Client: The target is a bacterial CdiA-CT RNase A domain-containing protein from Alphaproteobacteria.

Target sequence: MMERVRKSQWGNLLAHGGLQRDVSFDSRESANDLVNRTLEINAQRVDEVAPGEKDRAYFTTRFGYRTGREAYITKDGVMYMRNTYGVAIYIVRDRRSSRGYHVQSAFPYNEGD

Starting antibody Fv: VH: QVQLVQSGAEVKKPGSSVKVSCKASGGSIRNLIISWVRQAPGQGLEWMGWIVQFFGMTNYAQKFQGRVIITADESSNTAYMELNSLKSEDTAVYYCAKNKPPDRPVPLSLLSLVFDIWGQGTMVTVSS VL: DIVLTQTPLSLPVSLGDQASISCRSSQSLLGFNGDTYLHWYLQKPGQSPKLLIYKVSNRFSGVPDRFSGSGSGTDFTLKISRVEAEDLGVYFCSQGTINIPVTFGAGTKLELK

The predicted pose of the binder on its target:
């Protein structure tokens, strides 16, 4: 059920790894590093999905450096690119995976403000 | 206020192509997000795709992927939708519509597609 | 793609009646940022659709306050407190984002008894 909204709403990790124009990491290597760090920082949230009881989790992490770029739009319809300083990750339980979950989507993101 | 004015009705034969225009006024097409939506006679609405000219991006509904081409020309302030390999079931009114700006700044990836201004529609009839 | 199911497909009313139209989605329409991407349009005969309500409950500019929207997750309702002749036509619910393909419900025809 959530799988189709998940894919449509956020796109694939690889599509966002510097290839997608609306939001991108700088490279595939940088994306892998940032995603792994974000998963490590949020290990409690990850554990709630596998081996835990939740079917899914969404979490964000701020970094002290630029994680990528994103397309942005204002209330007046003005569009521009801006730097991002965080990462957002959506994981889902996946009994087919050796880890018990998979990353549905991951992208650079500015949390809040 | 933005307005969208579309080209006139067309009658086409199966296997041919149609290119419908959508001229914007009151705002630059470069700064609009334009979608194309069609409606077969007596039927509901069917989204075909969007263009974000500012970033040179398009996206198409899977049903139309490979048959539809959405473009924009900034010098004429006009968006276009071309549908190829026409069939009788492509007989419909074709609308262009612009997206409403968000109530607060958002990443484009999280922008809801909400159509606040629509063109008047263009009837395309494919003879069967 | 996300399927939107509207009920009823036809809603006969008398002027002054309250009307209620349901839209149910095949997947949750709640986005990661807390927005819910469900919208309502009215199409009168021979006219283009017009936006009524966006993001569940926000009335678009110029829409009378007799129109209200509610719901969450997968279940949504449009209500008209006192139907007027100008309210007759076909109502469509819609969902989508820049990354989620837009879909529409099949429509509900509001018509006089």
């Amino acid at each position: 059920m959530m799988e189709r909204v998940r894919k449509s709403q956020w796109g694939n990790l690889l599509a966002h790894g510097g290839l997608q124009r609306d939001v991108s990491f700088d490279s595939r290597e940088s994306a892998n590093d940032l995603v792994n760090r974000t998963l490590e920082i949020n290990a409690q949230r990850v554990d709630e999905v596998a081996p835990g009881e939740k079917d899914r989790a969404y979490f964000t992490t701020r970094f002290g450096y630029r994680t990528g770029r994103e397309a942005y739009i204002t209330k007046d319809g003005v569009m521009y690119m801006r730097n991002t300083y965080g990462v957002a990750i959506y994981i889902v339980r996946d009994r087919r995976s050796s880890r018990g979950y998979h990353v549905q989507s991951a992208f650079p993101y500015n949390e809040g403000d | 206020q933005v307005q969208l004015v579309q080209s006139g009705a067309e009658v086409k034969k199966p296997g041919s192509s149609v290119k419908v225009s959508c001229k914007a006024s009151g705002g630059s097409i470069r700064n609009l997000i334009i979608s194309w939506v069609r409606q077969a006679p007596g039927q509901g609405l069917e989204w075909m795709g969007w263009i974000v000219q500012f970033f040179g991006m398009t996206n198409y509904a899977q049903k139309f992927q490979g048959r539809v081409i959405i473009t924009a020309d900034e010098s004429s302030n006009t968006a276009y939708m071309e549908l190829n390999s026409l069939k009788s079931e492509d007989t419909a009114v074709y609308y262009c519509a612009k997206n409403k700006p968000p109530d607060r700044p958002v990443p484009l990836s999280l922008l809801s597609l909400v159509f606040d201004i629509w063109g008047q529609g263009t009837m395309v009839t494919v003879s069967s | 793609d996300i399927v939107l199911t509207q009920t009823p497909l036809s809603l006969p009313v008398s002027l002054g009646d309250q009307a209620s139209i349901s839209c149910r989605s095949s997947q949750s329409l709640l986005g990661f940022n807390g927005d819910t991407y469900l919208h309502w349009y009215l199409q009168k005969p021979g006219q283009s659709p017009k936006l009524l309500i966006y993001k569940v409950s926000n009335r678009f500019s110029g829409v009378p306050d007799r129109f209200s929207g509610s719901g969450s997750g997968t279940d949504f309702t449009l209500k008209i407190s006192r139907v007027e002749a100008e309210d007759l036509g076909v109502y469509f619910c819609s969902q989508g984002t820049i990354n989620i393909p837009v879909t529409f419900g099949a429509g509900t025809k509001l018509e006089l008894k």

Consultant: All structures and binding effects here are model predictions, so experiments might show something different.

Client: Numbering sequentially along the heavy (HC) and light (LC) chains, the first candidate has D to N at HC position 103 and V to L at HC position 106. What happens?

Consultant: HC D103 grazes target K75, and HC V106 forms a backbone hydrogen bond with target I73. The pair is predicted to be harmless but no improvement, so the parent sequence stays. Both contacts persist, though HC I33 loses its packing against target M79. A bond between backbones can probably accommodate different side chains.

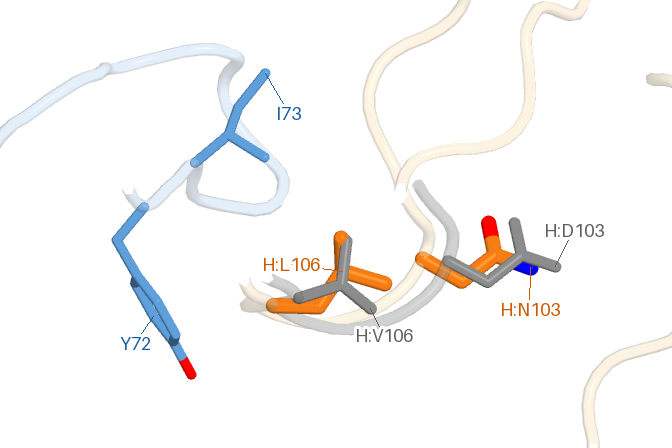
HC V106L and D103N near target Y72 and I73, with old side chains gray, new ones orange and target residues blue. Each close-up shows one of several predicted models, with close polar atoms joined by dashes; some don't hold up in repeat predictions, and the text doesn't count them.

Client: What about F to A at HC position 55 and P to A at HC position 101?

Consultant: HC F55 rests against target A71, M79, Y80 and M81, and HC P101 against target G77. This is predicted to be harmful. The binder shifts: HC A55 meets target D22, HC F54 takes over target Y80 and M81, and HC A101 makes only glancing contact. The alanines may fill too little space.

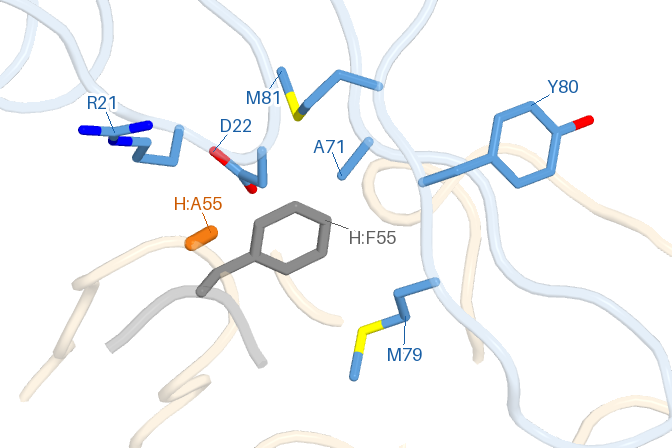
HC F55A with target R21, D22, A71, M79, Y80 and M81.

Client: And N to Q at HC position 31, L to G at HC position 108 and I to Q at LC position 100?

Consultant: HC N31 skims target G77 and M79, while LC I100 has no consistent partner. HC L108 touches target D22, A71 and I73, pairing backbones with that alanine. The combination is predicted to be very harmful, and no reliable binding arrangement emerges. Glycine may remove packing and loosen the paired backbone, though its effect isn't isolated.

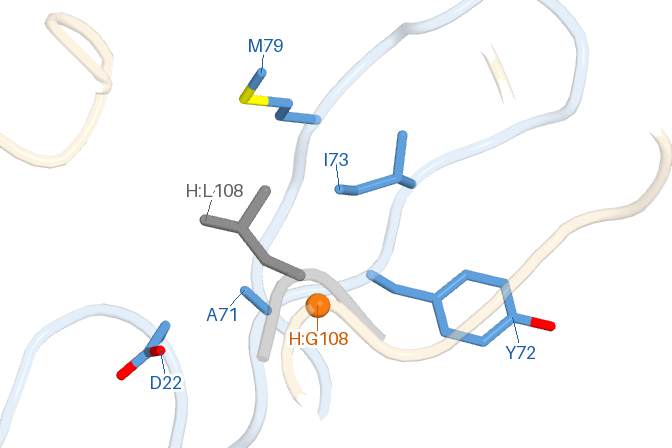
HC L108G with target D22, A71, Y72, I73 and M79.

Client: How about L to I at HC position 111 and I to M at LC position 100?

Consultant: HC L111 leans on target I73, and LC I100 has no regular contact. The prediction is that these are harmful. HC I111 keeps the same partner and LC M100 gains none, while LC F32 loses target Y90. The local contacts don't explain the decline.

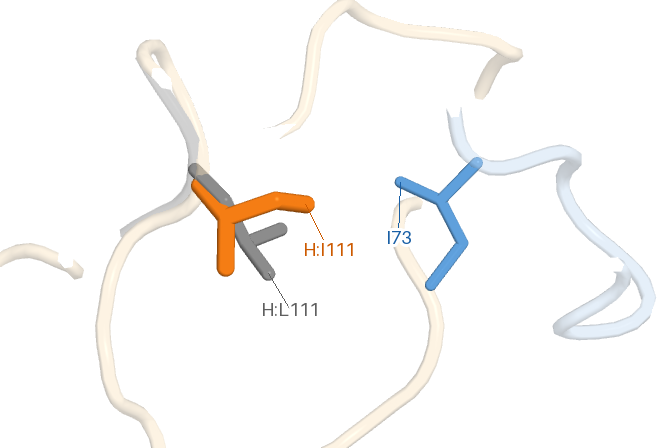
HC L111I beside target I73.

Client: Next is L to I at HC position 32, I to R at HC position 33 and P to L at LC position 101.

Consultant: HC L32 brushes target M79, HC I33 packs against it, and LC P101 has no lasting contact. These substitutions are predicted to be harmful. The binder moves, and none of the new residues holds a contact. Charged arginine plausibly suits the nonpolar methionine poorly.

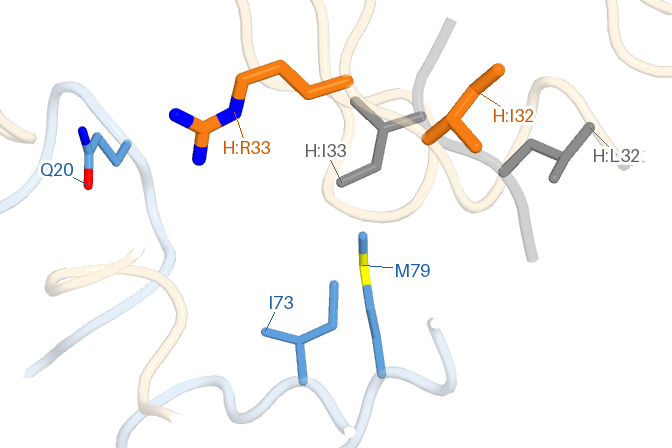
HC I33R and L32I with target Q20, I73 and M79.

Client: What of P to G at HC position 105, V to F at HC position 106 and P to H at LC position 101?

Consultant: HC P105 lies against target Y72 and T74, its backbone hydrogen-bonding to the tyrosine. HC V106 pairs backbones with target I73, and LC P101 lacks a steady partner. This candidate is predicted to be helpful and becomes the parent sequence. Both bonds survive, and the HC F106 backbone adds one to target Y72. HC S109 now reaches target V23, and HC L110 target F107 and Y109, although HC L108 leaves target I73. Glycine may let the loop settle differently, but no single substitution can take the credit.

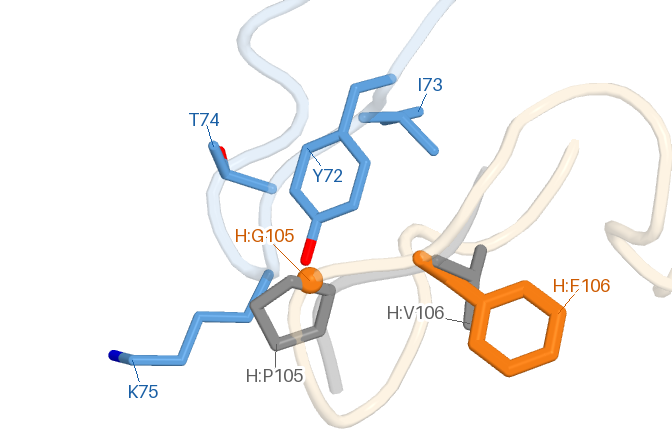
HC P105G and V106F with target Y72, I73, T74 and K75.

Client: How does I to F at HC position 33 fare with F to T at LC position 32?

Consultant: HC I33 contacts target M79, and LC F32 sits among target Y58, Y90 and F107. The effect is predicted to be strongly harmful. The binder shifts, HC F33 only grazes the methionine, and LC T32 holds no contact. Threonine is probably too small and polar for that aromatic patch, while the new ring may fit awkwardly.

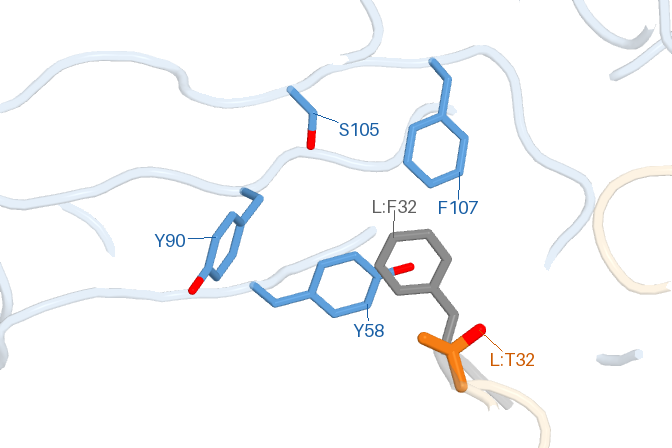
LC F32T with target Y58, Y90, S105 and F107.

Client: Consider P to S at HC position 102, L to A at HC position 108 and N to S at LC position 99.

Consultant: HC P102 covers target I73 and T74, HC L108 packs and pairs backbones with target A71, and LC N99 hydrogen-bonds to target D22. Replacing them is predicted to be very harmful. The binder cannot be placed with confidence, perhaps because three supports weaken together.

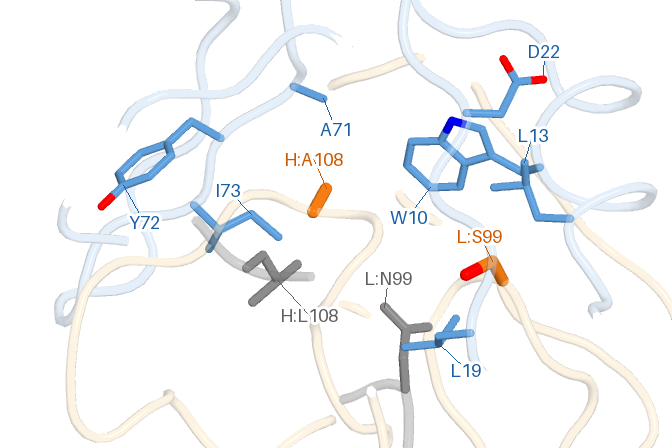
HC L108A and LC N99S with target residues including D22, A71, Y72 and I73.

Client: And F to Q at HC position 55 with P to D at HC position 107?

Consultant: HC F55 still contacts target A71 and M79 through M81, while HC P107 meets target E70 and Y72. This pair is predicted to be severely harmful. In a shifted arrangement, HC Q55 makes little contact, HC D107 sits near target E70, and HC G105 loses its bond to target Y72. Repulsion between the two negative charges likely contributes.

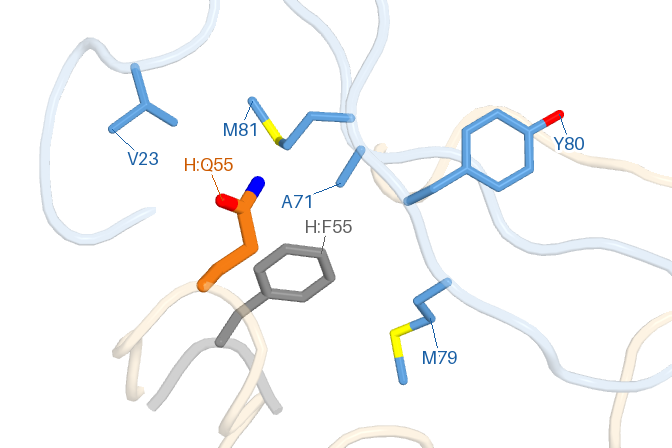
HC F55Q with target V23, A71, M79, Y80 and M81.

Client: What about P to Q at HC position 101, L to Y at HC position 108 and F to M at LC position 32?

Consultant: HC P101 touches target G77, HC L108 target A71, and LC F32 the aromatic patch. Together, the substitutions are predicted to be very harmful. Yet HC Q101 bonds to the target D76 backbone, HC Y108 keeps its backbone pairing, and LC M32 adds target W10 and S105. Losses elsewhere may matter more: HC F55, M57 and P107 part from target Y80, D22 and E70, respectively.

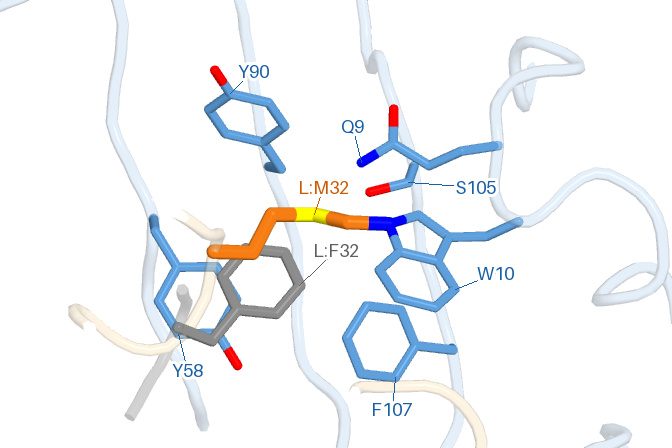
LC F32M with target Q9, W10, Y58, Y90, S105 and F107.

Client: Suppose L to Y at HC position 108 comes with P to K at HC position 102 instead?

Consultant: The leucine engages target A71, and the proline target I73 and T74. This too is predicted to be highly harmful. With no dependable placement, the cause is uncertain, but two larger side chains may crowd the loop.

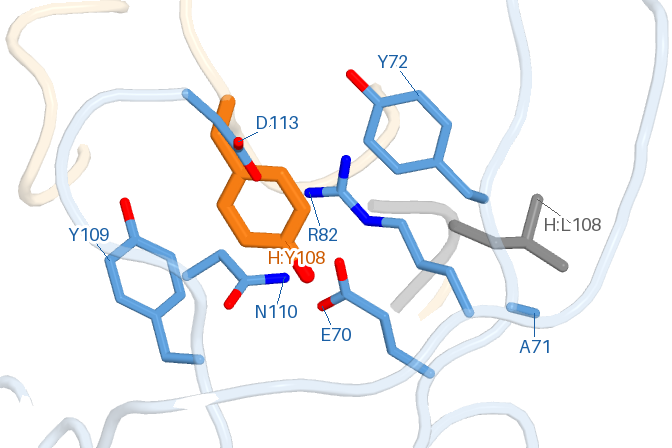
HC L108Y overlaid on the parent sequence's pose, near target residues including E70, A71 and Y72.

Client: And L to A at HC position 108 with L to I at HC position 110?

Consultant: HC L108 holds target A71, and HC L110 lies against target F107 and Y109. The candidate is predicted to be harmful. HC A108 keeps its bond and packing, adding target I73, but HC I110 merely brushes target F107. Isoleucine's earlier branching may suit those rings less well.

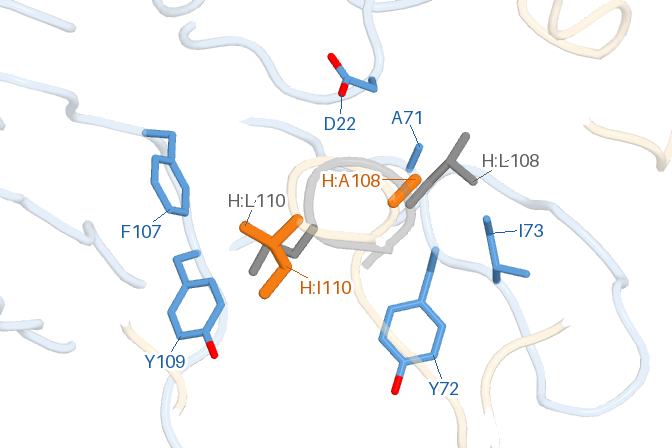
HC L108A and L110I with target residues including A71, I73, F107 and Y109.

Client: What follows from F to V at HC position 55 and I to V at LC position 98?

Consultant: HC F55 occupies the patch around target Y80 and M81, and LC I98 skims target D22. These are predicted to be helpful, giving a new parent sequence. HC V55 packs against target R21 and D22, HC F54 takes over target Y80 and M81, and HC N31 bonds to the target M79 backbone. LC V98 still skims target D22, while LC N99 loses its bond there. A medium nonpolar side chain may make room for HC F54 while packing better than alanine, though neither substitution appears alone.

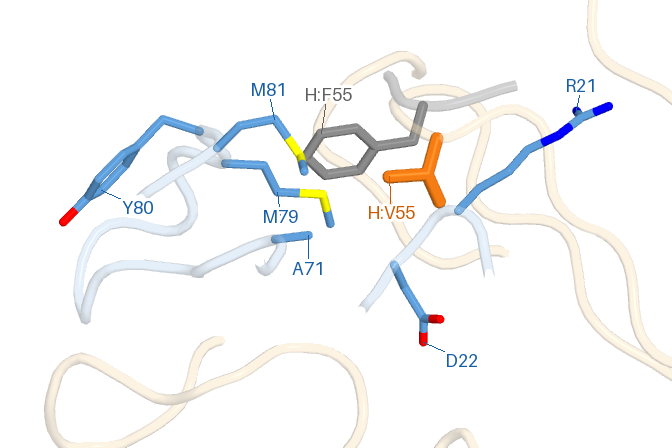
HC F55V with target R21, D22, A71, M79, Y80 and M81.

Client: How about N to S at HC position 31 and V to I at HC position 55?

Consultant: HC N31 bonds to target M79, and HC V55 contacts target R21 and D22. The change is predicted to be neutral, so the parent sequence stands. HC I55 keeps both partners, suggesting either branched residue fits. HC S31 loses the hydrogen bond, possibly offset by LC N99 regaining target D22.

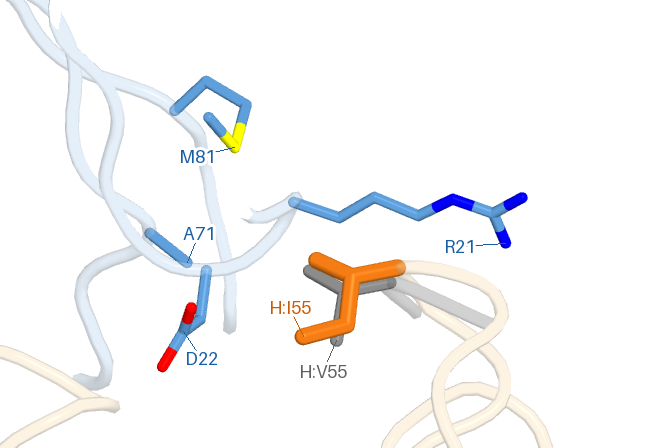
HC V55I with target R21, D22, A71 and M81.

Client: And N to K at HC position 31, F to V at HC position 106 and L to S at HC position 111?

Consultant: HC N31 bonds to target M79, while HC F106 pairs backbones with target I73 and HC L111 packs against it. This set is predicted to be harmful. HC V106 preserves the pairing, but HC K31 loses its bond, HC S111 scarcely reaches target I73, and HC L110 leaves target F107. Reduced nonpolar packing is a plausible cause.

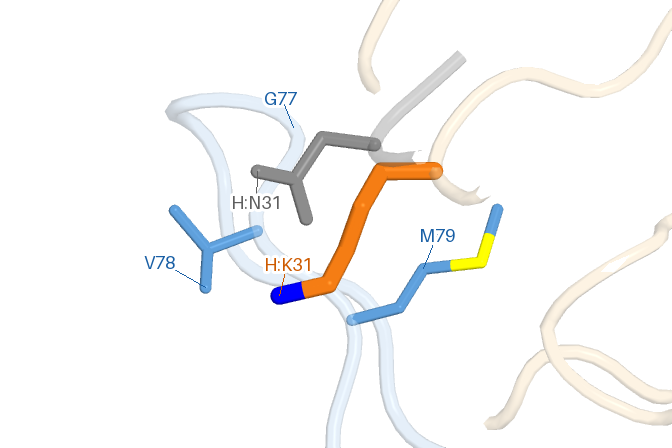
HC N31K with target G77, V78 and M79.

Client: Which design is best overall?

Consultant: It combines F to V at HC position 55, P to G at HC position 105, V to F at HC position 106, I to V at LC position 98 and P to H at LC position 101. It is predicted to be far better than the start, with moderate confidence in its interface.

Final sequence: VH: QVQLVQSGAEVKKPGSSVKVSCKASGGSIRNLIISWVRQAPGQGLEWMGWIVQFVGMTNYAQKFQGRVIITADESSNTAYMELNSLKSEDTAVYYCAKNKPPDRGFPLSLLSLVFDIWGQGTMVTVSS VL: DIVLTQTPLSLPVSLGDQASISCRSSQSLLGFNGDTYLHWYLQKPGQSPKLLIYKVSNRFSGVPDRFSGSGSGTDFTLKISRVEAEDLGVYFCSQGTVNIHVTFGAGTKLELK

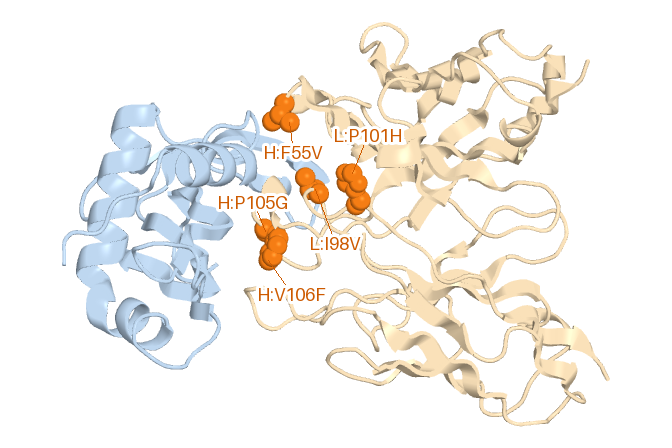
The final complex, with the target pale blue, the binder pale orange and side chains differing from the start as orange spheres.

Client: So what does this target want from a binder?

Consultant: The predictions favor a loop that pairs backbones with the target's strand, HC F106 to target I73 and HC L108 to target A71, supported by glycine at HC 105 and prolines at HC 101, 102 and 107. They favor leucines at HC 108, 110 and 111, nonpolar HC I33, V52 and F54 around target M79, valine or isoleucine at HC 55, and phenylalanine at LC 32 against target Y58 and F107.

Because substitutions come in groups, each preference is an inference. On that basis, the predictions discourage negative charge beside target E70, arginine or a bulky ring at HC 33, polar replacements at the nonpolar contacts, and shrinking or enlarging HC L108.